# Varying a minibinder against the TSR1 G domain

The starting design was an 81-residue minibinder that laid its first helix across the Bms1-type G domain of the Xenopus laevis pre-rRNA-processing protein TSR1 homolog. All structures and binding outcomes here were computed, not measured.

Target sequence: PPHLVIAISLHARAVKDDLFSLVQNNEGDILHVNDQIKGLLALVCPKVKQRWCFIQANRDDLCSLLDLAKVADTLLFLLDPQEGWDSYGDYCLSCLFAQGLPSYVLAVQGMNYIPIKKRADIKKQLSKVIENRFTDAKLFQLDTEQEAAVLIRQISTQKQR

Starting design: GLPGETKKERKIRKLRRLIGIAEVKKAVYEISKEWDREDLEKGMKSKETFELDMAEADAEIKSLRKEIKELRKQIKELENS

The two are predicted to dock like this:
């Protein structure tokens, strides 16, 4: 079966629509939208011979978010470049840690709007914030199609349940 | 629980959440079947492998449909009690 990815925005400003646009525009990718489940995007990437289903969790419905996380093969955490996650996102993380996490990856969107000279300092600050809550987590940028392809390839190395 | 939520209302809400999970699982298998048909048509999957994959997906979908039906029955019984 396809690899199920649940996208979780850990900040109100984390832009989830850019992920699907960047993934959809990747060369050679084919999307098959299932209208039985609103927000489910099916993706085929022939280059890596992988198939995924992506669902964007509704961060305003914590119980639904936690339920989706229980059936996910991989969680995709979306972070804000300036703040990482907000207080509600931190609470969501606490609940997710308590129930147990599947495989996960972290991505930040919006670094391309940060002045180039500030980006190194912001990445350094984000790395510290991430290290306080996650062990050995790596942060991916998700602003370009090339960056989206790198992220998708990383997800393809995650084990399915 | 939610403020003011009765015990019956809490049970119904939990059953609806279980239905939601089962619907996601079912949709993933239905998409997998669509891709298996495309693979067979394109010659990327043998007929033997296709038949095994379809049988597996059909069994899972049948099980999930039965689960959803039973959960909906339980909700209806609670609403009528």
């Amino acid at each position: 079966p396809p690899h199920l990815v649940i996208a979780i925005s850990l900040h109100a400003r984390a832009v989830k629509d850019d992920l699907f646009s960047l993934v959809q525009n990747n060369e050679g990718d084919i999307l098959h939208v299932n209208d039985q489940i609103k927000g489910l995007l099916a993706l085929v990437c022939p280059k890596v011979k992988q198939r995924w289903c992506f669902i964007q969790a509704n961060r305003d419905d914590l119980c639904s978010l936690l339920d989706l996380a229980k059936v996910a093969d991989t969680l995709l955490f979306l972070l804000d470049p300036q703040e990482g996650w907000d207080s509600y996102g931190d609470y969501c993380l606490s609940c997710l840690f308590a129930q147990g996490l599947p495989s996960y990856v972290l991505a930040v969107q919006g670094m391309n709007y940060i002045p180039i000279k500030k980006r190194a300092d912001i990445k350094k600050q984000l790395s510290k914030v991430i290290e306080n809550r996650f062990t050995d987590a790596k942060l991916f940028q998700l602003d370009t199609e090339q960056e989206a392809a790198v992220l998708i390839r990383q997800i393809s190395t995650q084990k399915q349940r | 629980g939610l403020p003011g939520e009765t015990k019956k209302e809490r049970k119904i809400r939990k059953l609806r959440r279980l239905i939601g999970i089962a619907e996601v699982k079912k949709a993933v298998y239905e998409i997998s079947k669509e891709w298996d048909r495309e693979d067979l048509e394109k010659g990327m999957k043998s007929k033997e492998t296709f038949e095994l994959d379809m049988a597996e997906a059909d069994a899972e979908i049948k099980s999930l449909r039965k689960e959803i039906k039973e959960l909906r029955k339980q909700i209806k019984e609670l609403e009528n009690s």

At one end of the interface, binder Arg17, Ile21 and Lys25 met a target helix bearing Cys63, Asp67 and Val71. Further along, binder Val28, Ile31 and Trp35 covered target strand residues, while Tyr29 and Ser32 rested against the target's Pro1 and Pro2. Salt bridges joined binder Arg17 to target Asp67 and binder Asp39 to target Arg51.

Each design below mutated the parent, meaning the best binder so far in the predictions.

## 1. Ile21Val

Binder Ile21 lay against target Asp67. Consider Ile21Val, which was predicted to improve binding. Valine kept that contact and added target Val71, so the shorter side chain may have let the helices fit together better. This design became the parent.

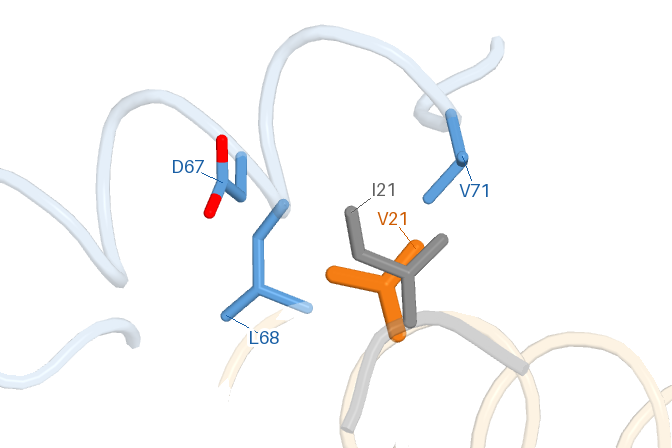
Ile21Val, with the old side chain gray, the new one orange, and target Asp67, Leu68 and Val71 blue. Here and below, any dashes link polar atoms that lie close in one sampled model; the text goes by what most predictions agree on, which may be fewer bonds.

## 2. Val28Trp

Binder Val28 sat against target Pro2 and Cys53. When Val28Trp was introduced into the parent, predicted binding was greatly weakened. The binder could not be placed reliably, probably because the indole was too large for this site. Valine stayed.

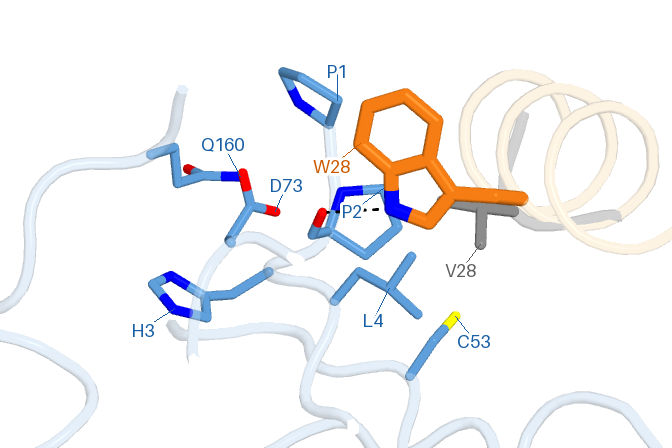
Val28Trp among target residues including Pro2, Leu4 and Cys53.

## 3. Asp36Tyr

Binder Asp36 only grazed target Arg51. Modelled binding after Asp36Tyr was worse than that of the parent. Tyrosine brushed target Pro1, binder Met44 reached target Lys49, and binder Lys25 lost target Val71. Removing a negative charge near Arg51 may have been costly, and the mutation was dropped.

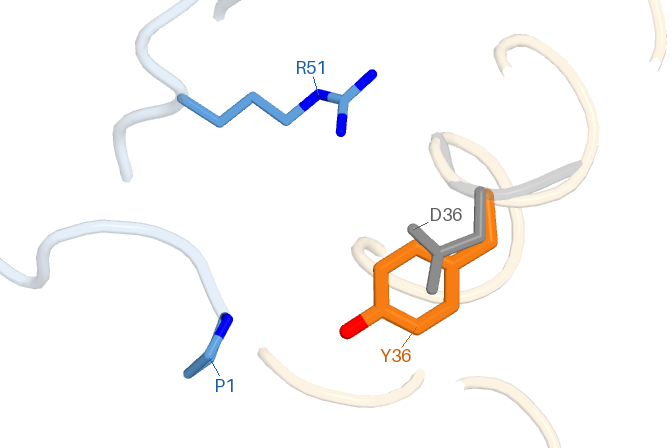
Asp36Tyr beside target Pro1 and Arg51.

## 4. Trp35Thr

Binder Trp35 covered target Pro2, Ala42, Leu43, Val44 and Arg51. Our model estimated that Trp35Thr diminished binding. Threonine retained Val44 and Arg51 and hydrogen-bonded to the latter, but probably left too much of this greasy patch bare. The parent stood.

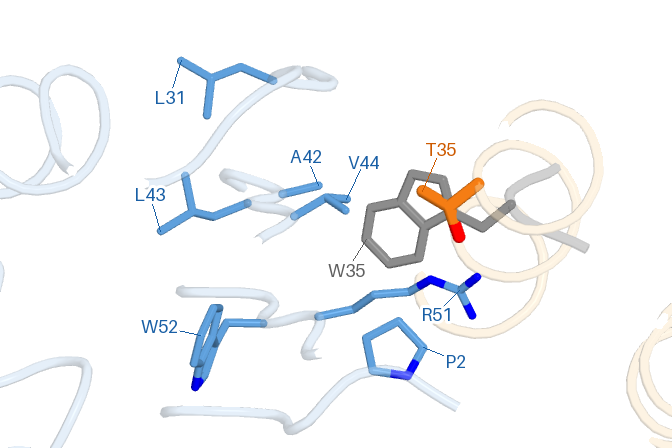
Trp35Thr facing target residues including Ala42, Val44 and Arg51.

## 5. Glu23Lys and Lys69Ala

Binder Glu23 skimmed target Gln36 and Ile37, while Lys69, on the binder's second helix, had no lasting target contact. Together, Glu23Lys and Lys69Ala left predicted binding about the same. Lys23 only brushed Ile37 and Ala69 stayed clear, consistent with peripheral roles. The pair was not kept.

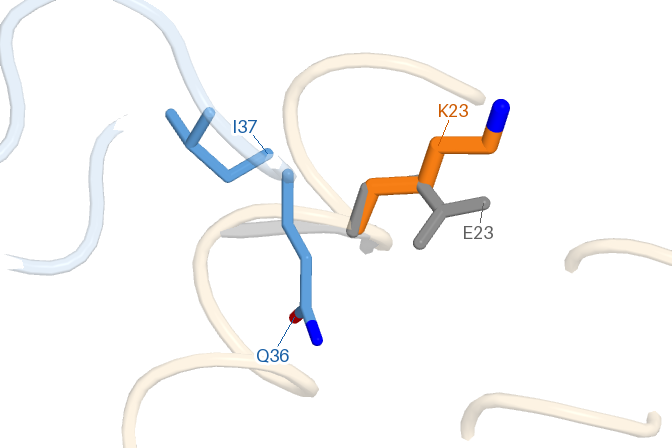
Glu23Lys near target Gln36 and Ile37.

## 6. Val24Tyr and Trp35Asp

Binder Val24 touched target Ile37 and Ile55, and Trp35 covered the patch around target Val44. When Val24Tyr and Trp35Asp were introduced, computed binding fell sharply. No dependable bound structure emerged. Crowding by tyrosine, burial of aspartate's charge or both could have been responsible. Both were discarded.

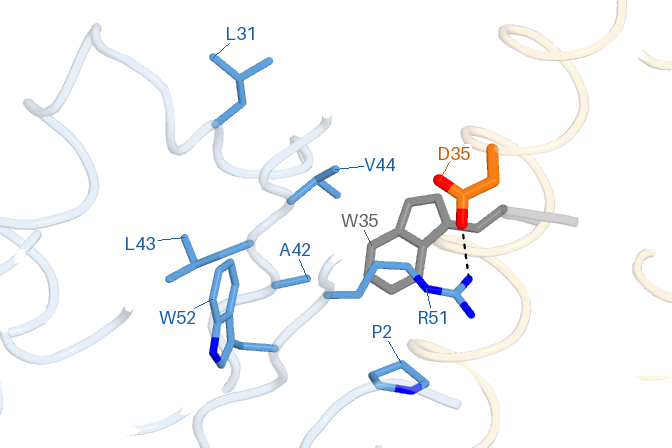
Trp35Asp facing target residues including Leu43, Val44 and Arg51.

## 7. Glu23Lys and Lys25Gln

Binder Glu23 lay just within reach of target Gln36 and Ile37, and binder Lys25 leaned on target Val71. Predicted binding after Glu23Lys and Lys25Gln was better than that of the parent. Gln25 still met Val71 and Lys23 grazed Ile37, so the contacts did not explain the gain. Design 5 hinted that Lys23 mattered less, but neither mutation was tested alone. Both were carried forward.

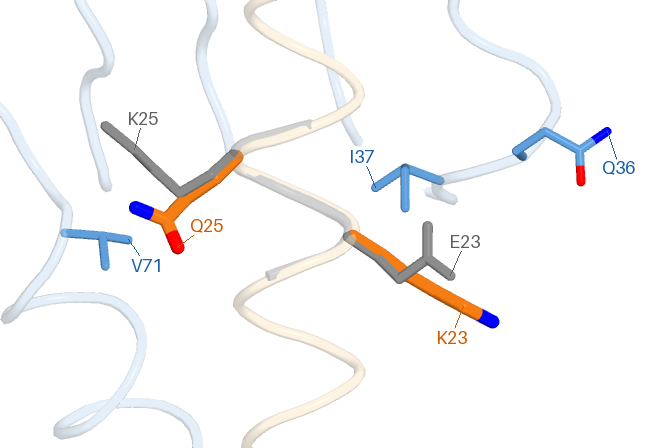
Lys25Gln and Glu23Lys with target Gln36, Ile37 and Val71.

## 8. Val28His

Binder Val28 still nestled against target Pro2 and Cys53. Our model estimated that Val28His greatly diminished binding. Histidine kept both contacts, added target Leu4 and hydrogen-bonded to the Pro2 backbone, while binder Tyr29 lost target Pro1. As with tryptophan, a bulky ring seemed to fit poorly, whatever contacts it added. Valine was retained.

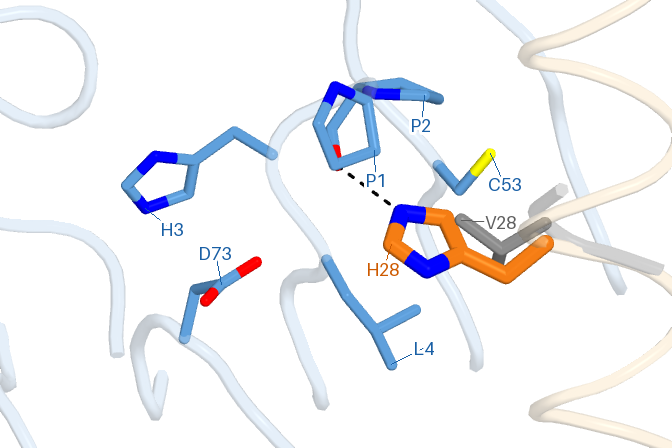
Val28His among target residues including Pro1, Pro2, Leu4 and Cys53.

## 9. Val21Arg and Ala27Glu

Binder Val21 contacted target Asp67 and Val71, while binder Ala27 lightly touched target Asn34, Ile37 and Leu40. Consider Val21Arg with Ala27Glu, a pairing predicted to worsen binding. Arg21 added target Leu68 and a hydrogen bond to the Asp67 backbone, and Glu27 settled against Ile37 and hydrogen-bonded to Asn34. These bonds may not have repaid the cost of stripping water from charged groups, though neither mutation could be blamed alone. The parent stood.

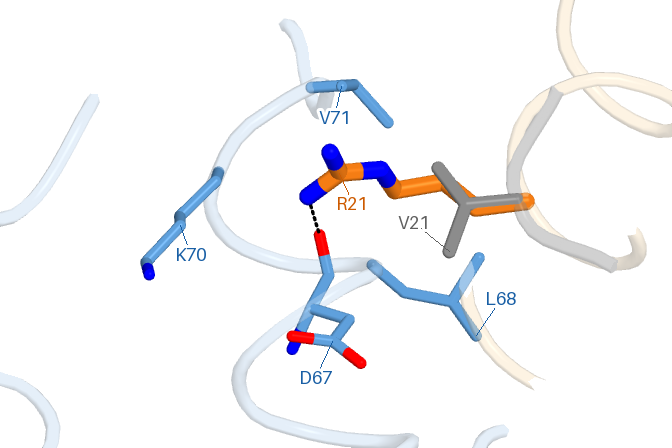
Val21Arg beside target Asp67, Leu68, Lys70 and Val71.

## 10. Ser32Tyr

Binder Ser32 rested on target Pro2. When Ser32Tyr was introduced, modelled binding was left essentially unchanged. Tyrosine also reached target Pro1, but among other shifts binder Trp35 lost target Leu43, so gains and losses may have cancelled. Serine stayed.

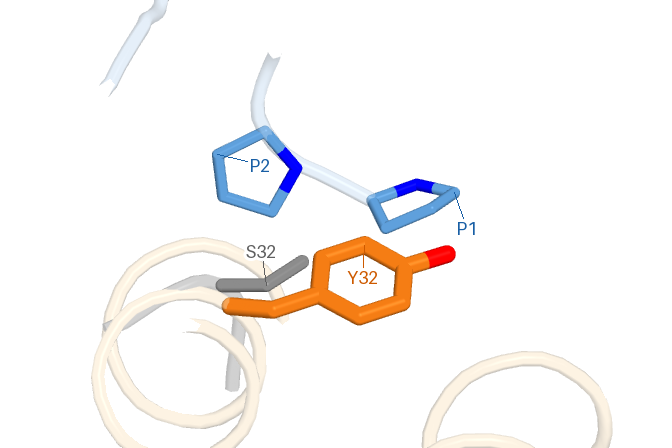
Ser32Tyr next to target Pro1 and Pro2.

## 11. Tyr29Trp

Binder Tyr29 lay against target Pro1. Predicted binding after Tyr29Trp was slightly better than that of the parent. Tryptophan met the same proline, perhaps offering its ring a broader aromatic face. This design became the parent.

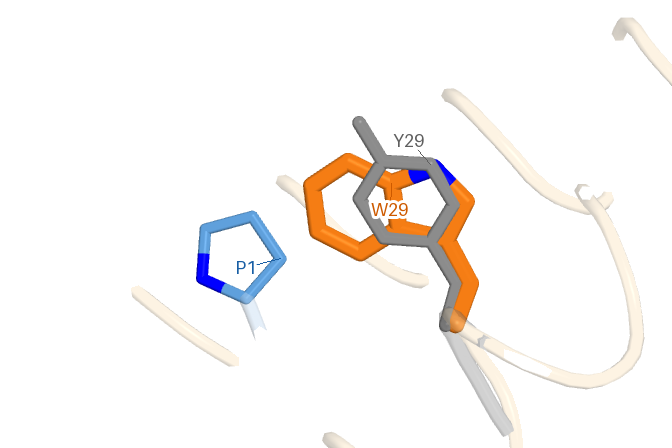
Tyr29Trp next to target Pro1.

## 12. Ile19Val

Ile19, on the binder's first helix, made no persistent target contact. Our model estimated that Ile19Val diminished binding. Valine made none either, and binder Lys23 gained target Gln36, so the contacts left the result unexplained. Valine's lower helix propensity was one possible cause. Isoleucine was kept.

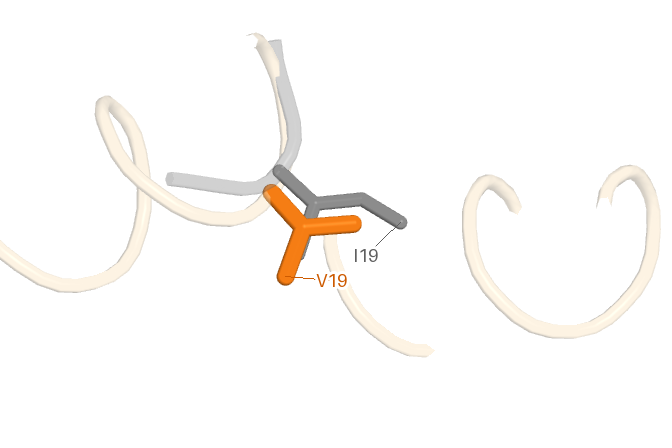
Ile19Val, with no target residue near enough to be drawn.

## 13. Gln25Lys and Trp35Phe

Binder Gln25 touched target Val71, and binder Trp35 spanned target Pro2, Leu31, Ala42, Leu43, Val44 and Arg51. Consider Gln25Lys with Trp35Phe, which together left computed binding about level. Both new residues kept these partners, while contacts elsewhere shifted. Phenylalanine plausibly stood in for tryptophan, although the mutations could have offset each other. Neither was adopted.

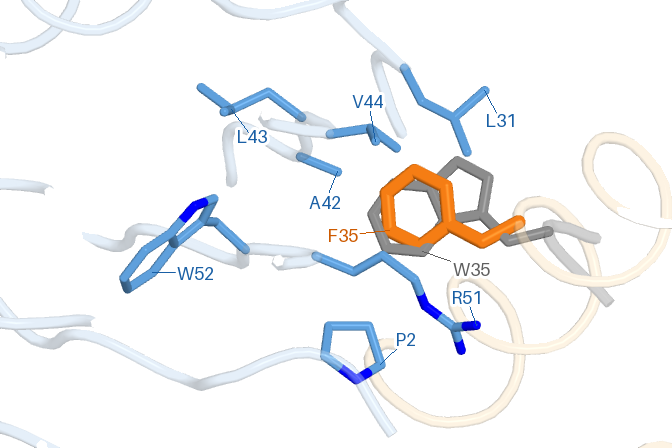
Trp35Phe facing target residues including Leu31, Val44 and Arg51.

## 14. Trp35Ile

Binder Trp35 again began on the patch around target Val44. When Trp35Ile was introduced, predicted binding was essentially unchanged. Isoleucine touched target His32, Val44 and Arg51. Binder Ile31 gained target Asn34, Leu40 and Cys53, while binder Val24 lost target Ile37, Ile55 and Leu68. Set beside threonine, this suggested that nonpolar bulk mattered more here than aromaticity. The parent was retained.

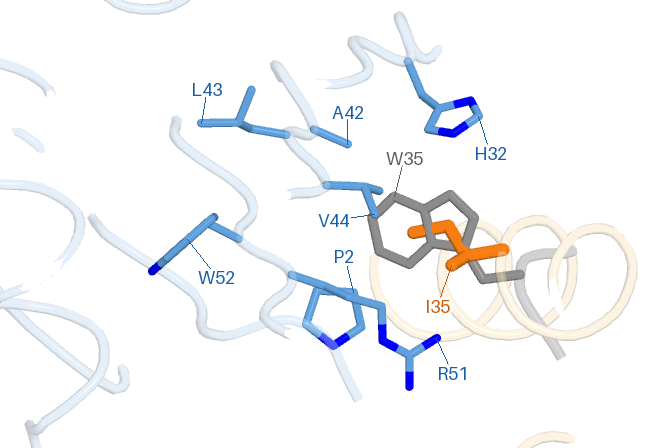
Trp35Ile facing target residues including His32, Val44 and Arg51.

## The final design and what the target wants

Design 11 was the best overall, carrying Ile21Val, Glu23Lys, Lys25Gln and Tyr29Trp. Its predicted binding was far better than that of the start, and its interface was modelled with moderate confidence.

Final design: GLPGETKKERKIRKLRRLIGVAKVQKAVWEISKEWDREDLEKGMKSKETFELDMAEADAEIKSLRKEIKELRKQIKELENS

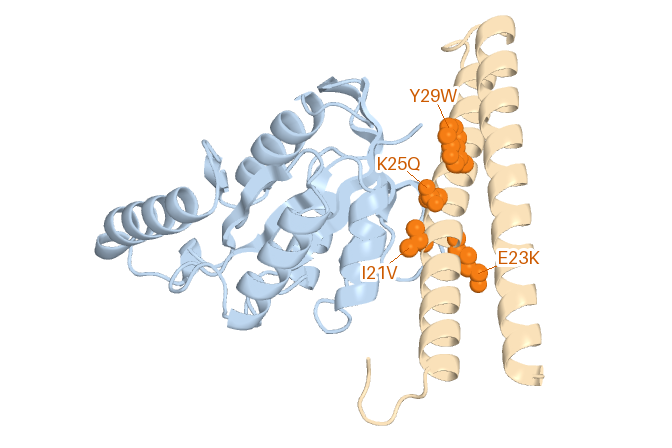
The final complex, with the target pale blue, the binder pale orange and side chains that differ from the start as orange spheres.

The predictions favored a binder helix with a largely nonpolar face, bracketed by salt bridges from Arg17 to target Asp67 and from Asp39 to target Arg51, though neither bridge was varied. Compact valines at binder positions 21, 24 and 28 carried the middle, with Ile31 on target Ala42. Position 35 suited a sizeable hydrophobic side chain over target Val44, and position 29 slightly preferred tryptophan to tyrosine against target Pro1. Binder Gln25, on target Val71, was favored together with Lys23.

The predictions argued most strongly against bulky rings at binder position 28. They also disfavored a small polar residue at 35, tyrosine at 36, valine at 19, and the pairs Tyr24 with Asp35 and Arg21 with Glu27. On this surface, they appeared to reward a close nonpolar fit more than added hydrogen bonds.